Target, a DUF2634 domain-containing protein from Eubacteriales: MQDIKFDFNNSIIIKNNDVIKIEDNEQILQNIKIEMLTNEGDVFYDLEFGYSLYDFLHREINEMLIHEIRHRIITKLSRRPYVDSSSINIQSKQKTDKLIFNVRFYINEYFSEITLLLDRVKVEVI

Starting nanobody, numbered sequentially along its chain: QVQLQESGGGLVQAGGSLRLSCAVSGSSFSISDMGWYRQAPGKQREFVASILRSGGALYRDSVKGRFTISRDNAKNTVYLQMNSLKPEDTAVYYCNAAFYTGGEWSNAKVYWGQGTQVTVSS

The two are predicted to dock like this:
């Protein structure tokens, strides 16, 4: 396991004893993707980290589920100071037993896009 | 051009009530959901409540039983009835709306209003 430590309040990442400043929007985006794949409570130094998207995998796909997931995404993105909450744009699509969310937003001045795929067994983040 | 306008904020004593309104104007009549978020100074924006066109509502746990969201589809307006207000409810309240854009994707764009201040004094 790599030695990775995140401190978004101070914009610092430590990786293999190197100090990396999180002004790099690609590293911020990667941390957001990691959070999407994480359940709240799984990260011992930050118990609020994580989207807990795996909680939705056993639910019947319907309008209310899509609604709940959308607002979970908006809530978690809006907590990050570098994310422009006014730029958040989420599209959703249901295909058979899969949900697809296209999530668009700005990190500072940089446009970012993430695709979430949820099915009965897994969460994928692209 | 889509515009969201909040109203109904103000100063109220703890235990009191306020009713927020958010009117949506512009080119689209196909609103999929509408909702409310709030942000106190120095704090992160947090979800309060949202409501689907079909009437299904979702609430933040801390406001369940005290707040009621409703919508008037003829007026493209969402309401937040806030009862038993606490000082912790003090924040700028932001309306949001998502519009159905057609095609194979639903709920494409999320828009925000400018906010209305709610202040609950003890």
């Amino acid at each position: 396991m790599q030695d990775i430590k995140f401190d978004f309040n101070n914009s610092i990442i430590i990786k293999n004893n190197d100090v990396i400043k999180i002004e790099d929007n690609e590293q911020i985006l990667q941390n957001i993707k990691i959070e999407m794949l994480t359940n709240e409570g799984d990260v011992f130094y930050d118990l609020e980290f994580g989207y807990s998207l795996y909680d939705f995998l056993h639910r019947e796909i319907n309008e209310m589920l899509i609604h709940e997931i959308r607002h979970r995404i908006i809530t978690k993105l809006s907590r990050r100071p570098y994310v422009d909450s006014s730029s958040i744009n989420i599209q959703s699509k249901q295909k058979t037993d899969k949900l697809i969310f296209n999530v668009r937003f700005y990190i500072n001045e940089y446009f970012s896009e993430i695709t979430l795929l949820l099915d009965r067994v897994k969460v994928e983040v692209i | 051009q889509v515009q969201l306008q909040e109203s109904g904020g103000g100063l109220v004593q703890a235990g009191g009530s306020l009713r927020l309104s958010c009117a949506v104007s512009g080119s689209s009549f196909s609103i999929s959901d509408m909702g409310w978020y709030r942000q106190a100074p120095g704090k992160q924006r947090e979800f309060v409540a949202s409501i689907l066109r079909s009437g299904g509502a979702l609430y933040r746990d801390s406001v369940k039983g005290r707040f009621t969201i409703s919508r008037d589809n003829a007026k493209n307006t969402v309401y937040l009835q806030m009862n038993s207000l606490k000082p912790e409810d003090t924040a700028v309240y932001y309306c949001n709306a998502a519009f159905y854009t057609g095609g194979e994707w639903s709920n494409a764009k999320v828009y925000w209003g400018q906010g209305t201040q709610v202040t609950v004094s003890s």

Every structure and binding outcome described here is computed, not measured.

## Step 1

What does S50Q/K109H do to the starting nanobody?

Result: The pair is predicted to weaken binding greatly, so the starting design remains the current lead. Binder S50 in CDR2 hydrogen-bonds to target H67 and rests against H71, while K109 in CDR3 touches target N89. The variant cannot be placed reliably, leaving its contacts unknown.

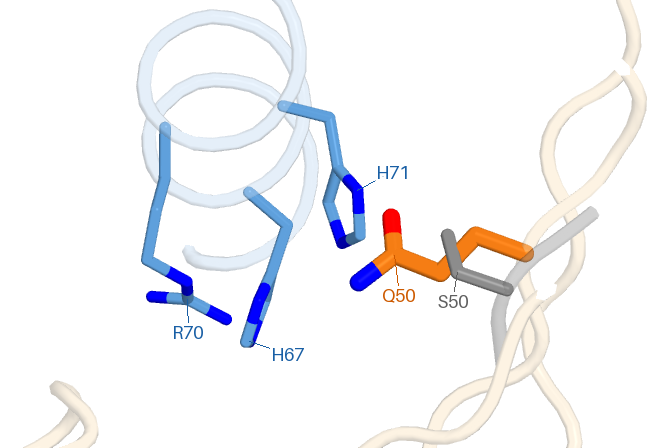
S50Q beside target H67, R70 and H71, with the old side chain gray, the new one orange and target residues blue. Dashes in these pictures mark polar contacts in a single prediction; the text counts only contacts that most of the models share.

## Step 2

How does T101R/S106I in CDR3 fare?

Result: The modelled interface improves, and both mutations enter the current lead. Binder position 101 has no stable target contact before or after, and I106 keeps the backbone hydrogen bond that serine makes with target S92. These contacts do not explain the gain.

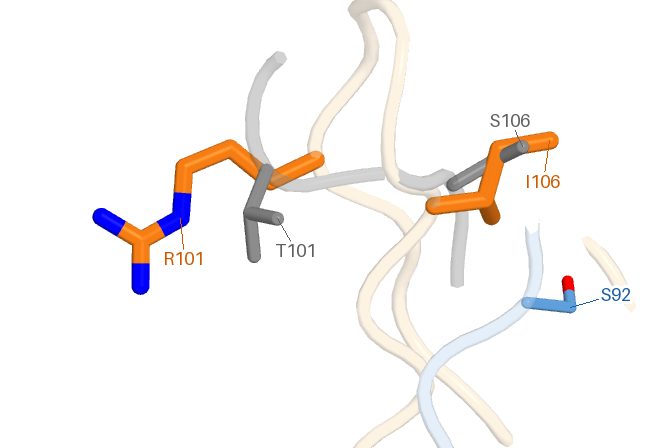
T101R/S106I, shown with target S92.

## Step 3

What happens with E104L in CDR3?

Result: This mutation is computed to be unfavorable and is dropped. Binder E104 lies against target K93 and forms a salt bridge with it. Leucine makes no lasting contact, which suggests that the negative charge holds this side chain to the target.

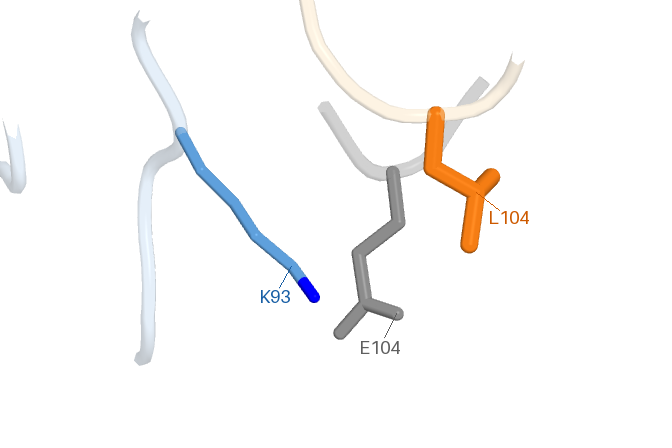
E104L beside target K93.

## Step 4

How does A98L in CDR3 affect the interface?

Result: It is predicted to strengthen binding and joins the current lead. Alanine has no consistent contact, whereas leucine reaches H71 and I74 on a target helix. Binder V110 and W112 also gain packing against target I88 and S85, respectively. The larger hydrophobic side chain probably fills a gap.

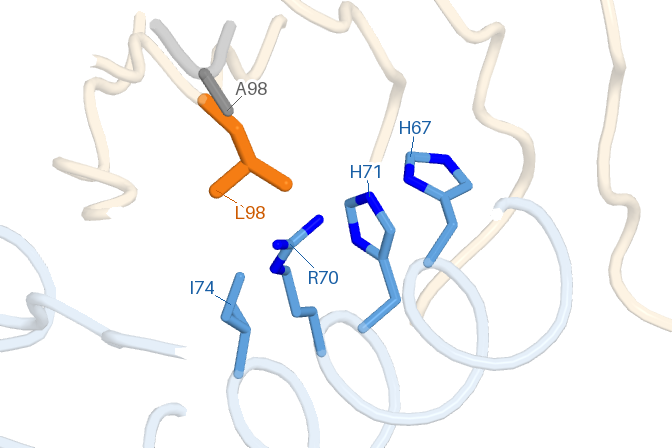
A98L among target H67, R70, H71 and I74.

## Step 5

What follows from S50T/G56I in CDR2?

Result: The modelled interface deteriorates sharply, and the current lead stands. Binder I56 settles against target M64, but T50, although still touching target H71, lacks serine's hydrogen bond to H67. Framework Y37 also loses its bond to target H71. New bonds from binder D33 and Y100 to these histidines apparently do not compensate, though neither mutation is tested alone.

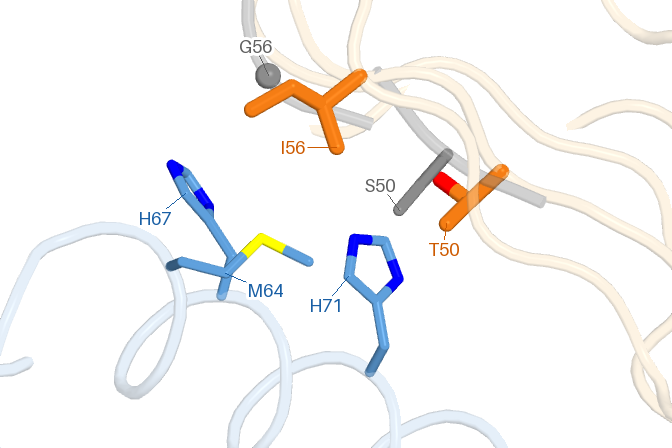
S50T/G56I with target M64, H67 and H71.

## Step 6

What is the effect of L98I/E104G in CDR3?

Result: The pair is computed to be highly unfavorable and is discarded. No dependable bound structure emerges. Glycine cannot keep the salt bridge to target K93, and isoleucine, which branches nearer the backbone, may fit target H71 and I74 less well than leucine.

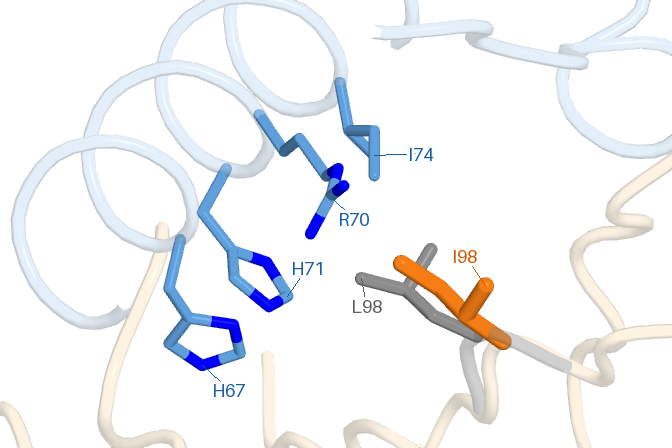
L98I laid onto the earlier design's pose, near target H67, R70, H71 and I74.

## Step 7

How does CDR2 respond to L52P?

Result: Binding is predicted to weaken, so leucine stays. Binder L52 spans target E63, M64 and H67, while proline reaches only H67. Its compact ring probably covers too little of the helix, even though framework F47 gains contact with target T75.

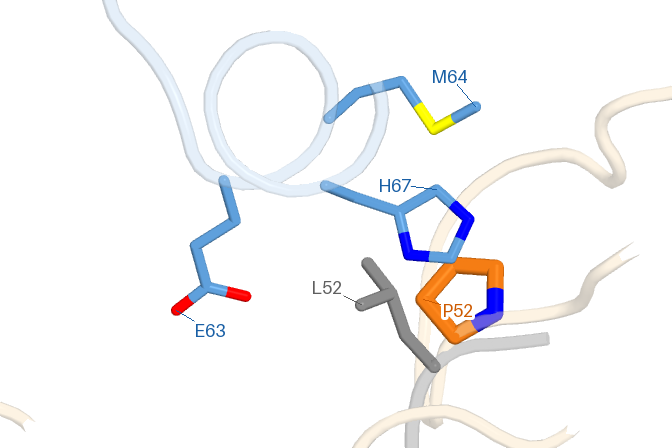
L52P facing target E63, M64 and H67.

## Step 8

What comes of G56S/A108I?

Result: The modelled interface deteriorates, and neither mutation is kept. Binder position 56 still only grazes target M64. In CDR3, I108 retains the backbone bond to target I90 and adds packing against R70, but binder V110 loses its backbone bond to target I88. That loss may outweigh new contacts with target H71 and T75.

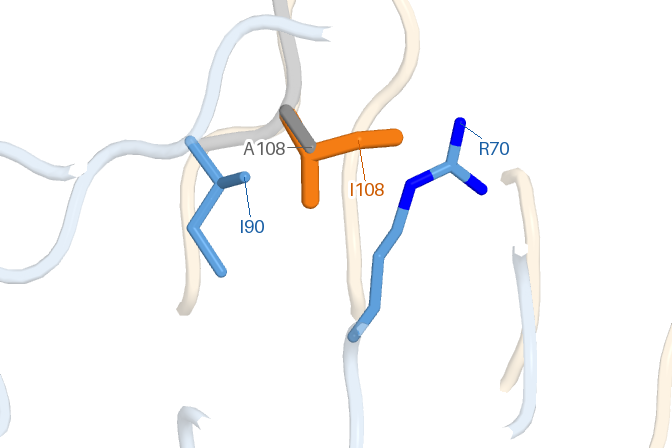
A108I with target R70 and I90.

## Step 9

What does S54R/G56R bring to CDR2?

Result: It is predicted to weaken binding substantially and is set aside. Both original residues scarcely reach the target. Binder R54 now forms a salt bridge with target E63, and R56 leans on target M64. However, binder L52 loses M64 and framework Y37 loses its hydrogen bond to target H71, so the long arginines may disturb their surroundings.

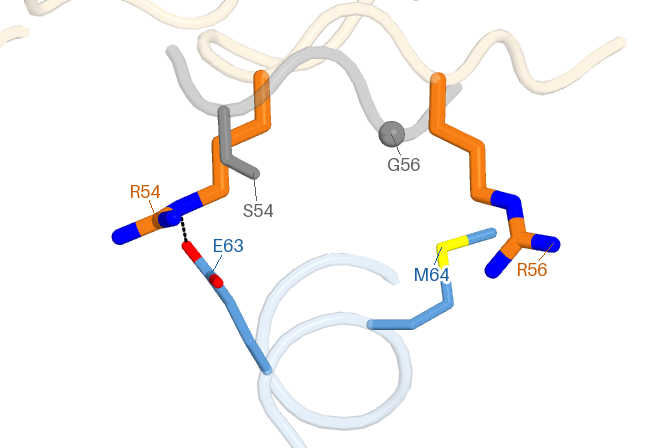
S54R/G56R near target E63 and M64.

## Step 10

How does L98F compare with the current lead?

Result: It is computed to be unfavorable, and leucine is retained. Phenylalanine keeps contact with target H71 and I74 and adds R70, but the backbone bond between binder V110 and target I88 disappears. The bulky ring may nudge CDR3 out of alignment.

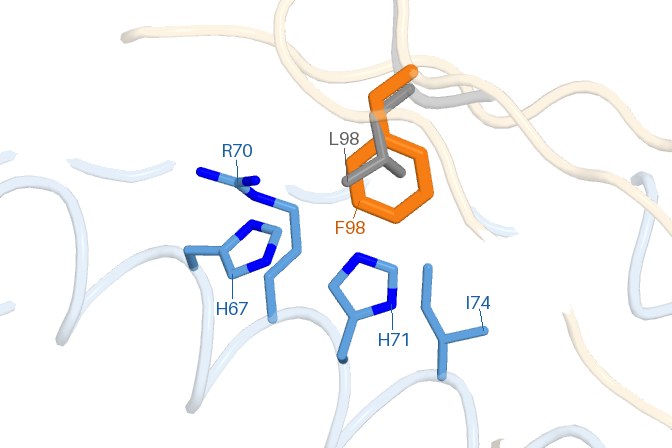
L98F among target H67, R70, H71 and I74.

## Step 11

What happens with D33N in CDR1?

Result: The modelled interface deteriorates severely, so aspartate stays. Binder D33 touches target H67 in the current lead, and in the starting design it also forms a salt bridge with target R70. The variant has no trustworthy placement. Because asparagine is similar in size but neutral, lost charge is a plausible cause.

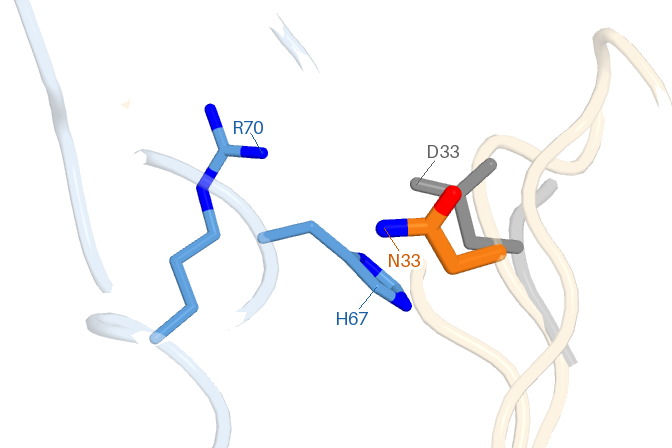
D33N laid onto the earlier design's pose, beside target H67 and R70.

## Step 12

How does S50L/A57N in CDR2 fare?

Result: The pair is computed to be strongly unfavorable and is dropped. Binder position 57 only brushes target M64 either way. L50 still meets target H71 but cannot hydrogen-bond to H67 through its side chain, and binder Y37 and L58 lose packing against target I74 and H67, respectively. This points to position 50, without isolating it.

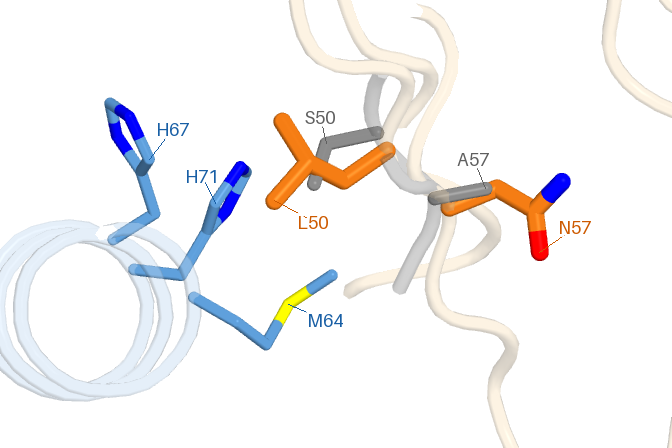
S50L/A57N with target M64, H67 and H71.

## Step 13

What does L98T/I106A do in CDR3?

Result: Binding is predicted to weaken greatly, leaving the current lead unchanged. Binder T98 only skims target R70 and I74, giving up leucine's packing against H71 and I74. A106 preserves the backbone bond to target S92. Lost hydrophobic filling at 98 seems the likelier cause, although 106 may contribute.

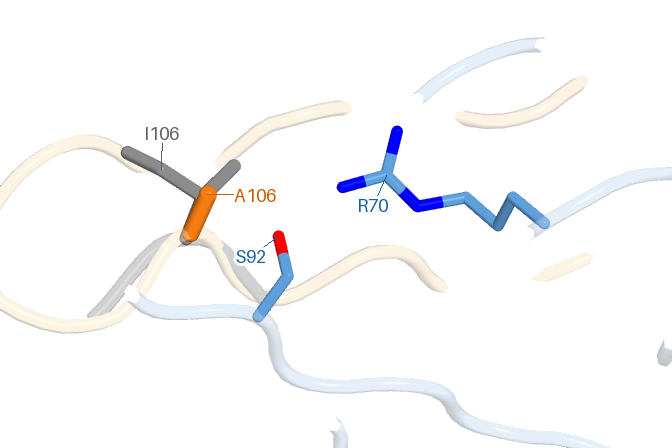
I106A, shown with target R70 and S92.

## Step 14

What is the effect of L52G/G56A in CDR2?

Result: The modelled interface deteriorates markedly, and the pair is discarded. Without a side chain, binder G52 gives up target E63 and M64 and hardly reaches H67. A56 remains at the fringe of target M64. As with proline, reduced coverage by position 52 probably matters.

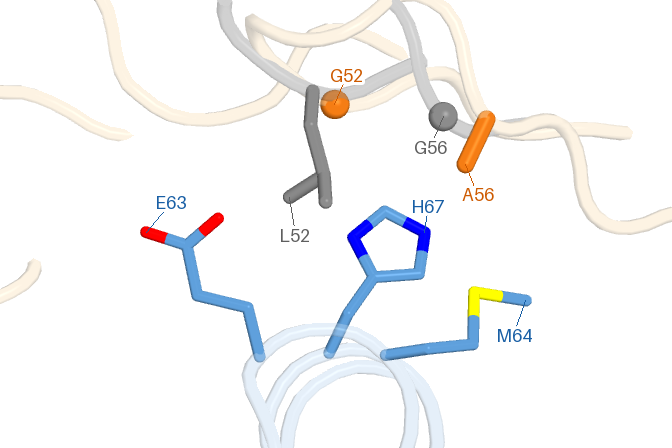
L52G/G56A facing target E63, M64 and H67.

## Step 15

What follows from A57F/V110F?

Result: This combination is computed to be very unfavorable and is not kept. Binder F57, like alanine, has little contact with target M64. In CDR3, F110 keeps target I74 but trades I88, including the backbone bond, for packing against I90. Binder L98 and W112 lose packing against target I74 and S85, respectively, suggesting that the ring crowds this region.

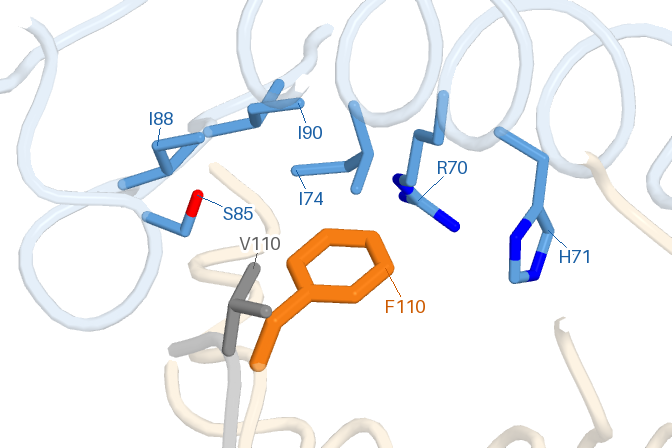
V110F with target residues including I74, S85, I88 and I90.

## Step 16

How does the design respond to D33L/S50T?

Result: The mutations are predicted to weaken binding severely, and the current lead stands. Binder D33 and S50 both contact target H67 beforehand, and S50 also meets H71. The variant's position is too uncertain to read contacts from, but the outcome agrees with earlier replacements at both sites.

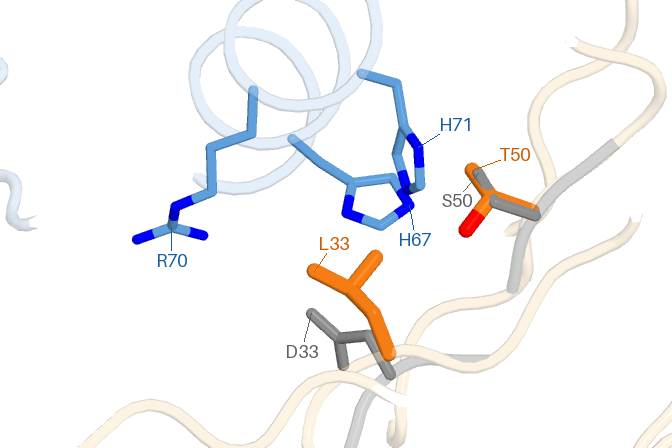
D33L/S50T laid onto the earlier design's pose, near target H67, R70 and H71.

## Step 17

What comes of S54R/A57V in CDR2?

Result: The modelled interface deteriorates, so both are set aside. Binder R54 again turns a glancing contact with target E63 into a salt bridge, position 57 stays marginal to target M64, and binder L98 gains contact with target R70. Nothing in these contacts accounts for the decline.

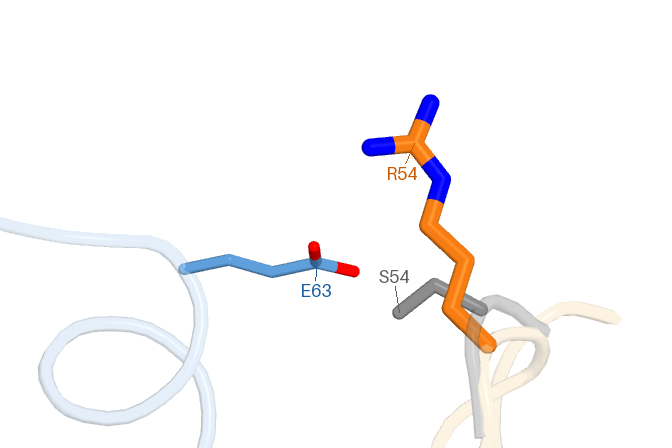
S54R beside target E63.

## Step 18

What happens with Y100E/A108Q in CDR3?

Result: The pair is predicted to strengthen binding and enters the current lead. Binder position 100 has no stable contact in either form. Q108 keeps alanine's backbone bond to target I90 and adds both packing and a hydrogen bond with R70. Binder D33 and S50 gain hydrogen bonds to target H71 and L98 reaches target R70, while D33 and L52 lose packing against target H67 and M64, respectively. Glutamine's amide may suit arginine better than isoleucine does in step 8, but its share cannot be separated from that of Y100E.

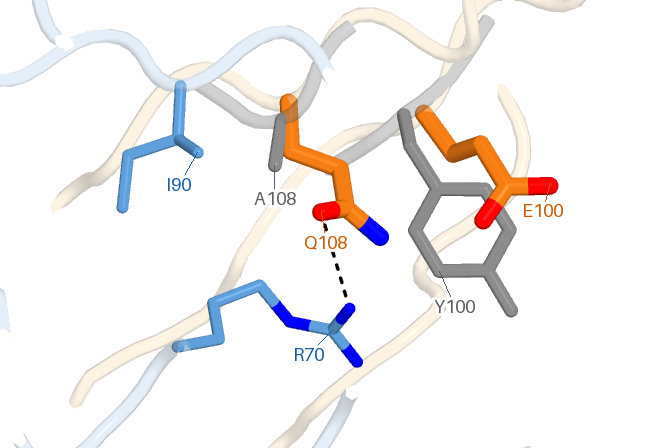
Y100E/A108Q with target R70 and I90.

## The resulting design

The best design overall carries A98L/Y100E/T101R/S106I/A108Q. It is computed to be far more favorable than the start, with a confidently modelled interface.

Its sequence: QVQLQESGGGLVQAGGSLRLSCAVSGSSFSISDMGWYRQAPGKQREFVASILRSGGALYRDSVKGRFTISRDNAKNTVYLQMNSLKPEDTAVYYCNALFERGGEWINQKVYWGQGTQVTVSS

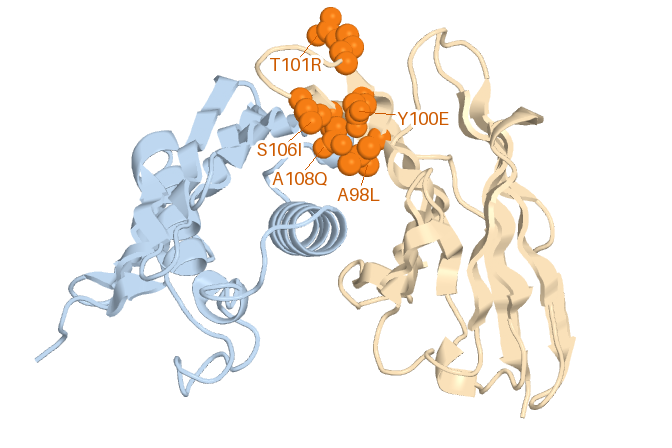
The whole final complex, with the target pale blue, the binder pale orange and side chains that differ from the start as orange spheres.

## What does this target want from a binder?

Along the target helix bearing H67, R70, H71 and I74, the predictions favor binder D33 for a salt bridge to R70 and the small, polar S50 for hydrogen bonds to the histidines, although S50 is only ever changed alongside another residue. Leucines at binder positions 52 and 98 supply hydrophobic cover, joined by the unvaried Y37, F47 and L58.

Along the target's S85 to K93 stretch, the predictions favor backbone hydrogen bonds from binder positions 106, 108 and 110, with a compact valine at 110 and probably a polar side chain at 108 that reaches target R70. An acidic residue at binder position 104 pairs with target K93, while binder W105 and W112 provide aromatic packing.

The models disfavor removing the charge at binder position 33 or 104, enlarging 50 or 110, shrinking 52, and replacing leucine at 98. Added contacts alone do not ensure stronger predicted binding, particularly when existing hydrogen bonds are lost.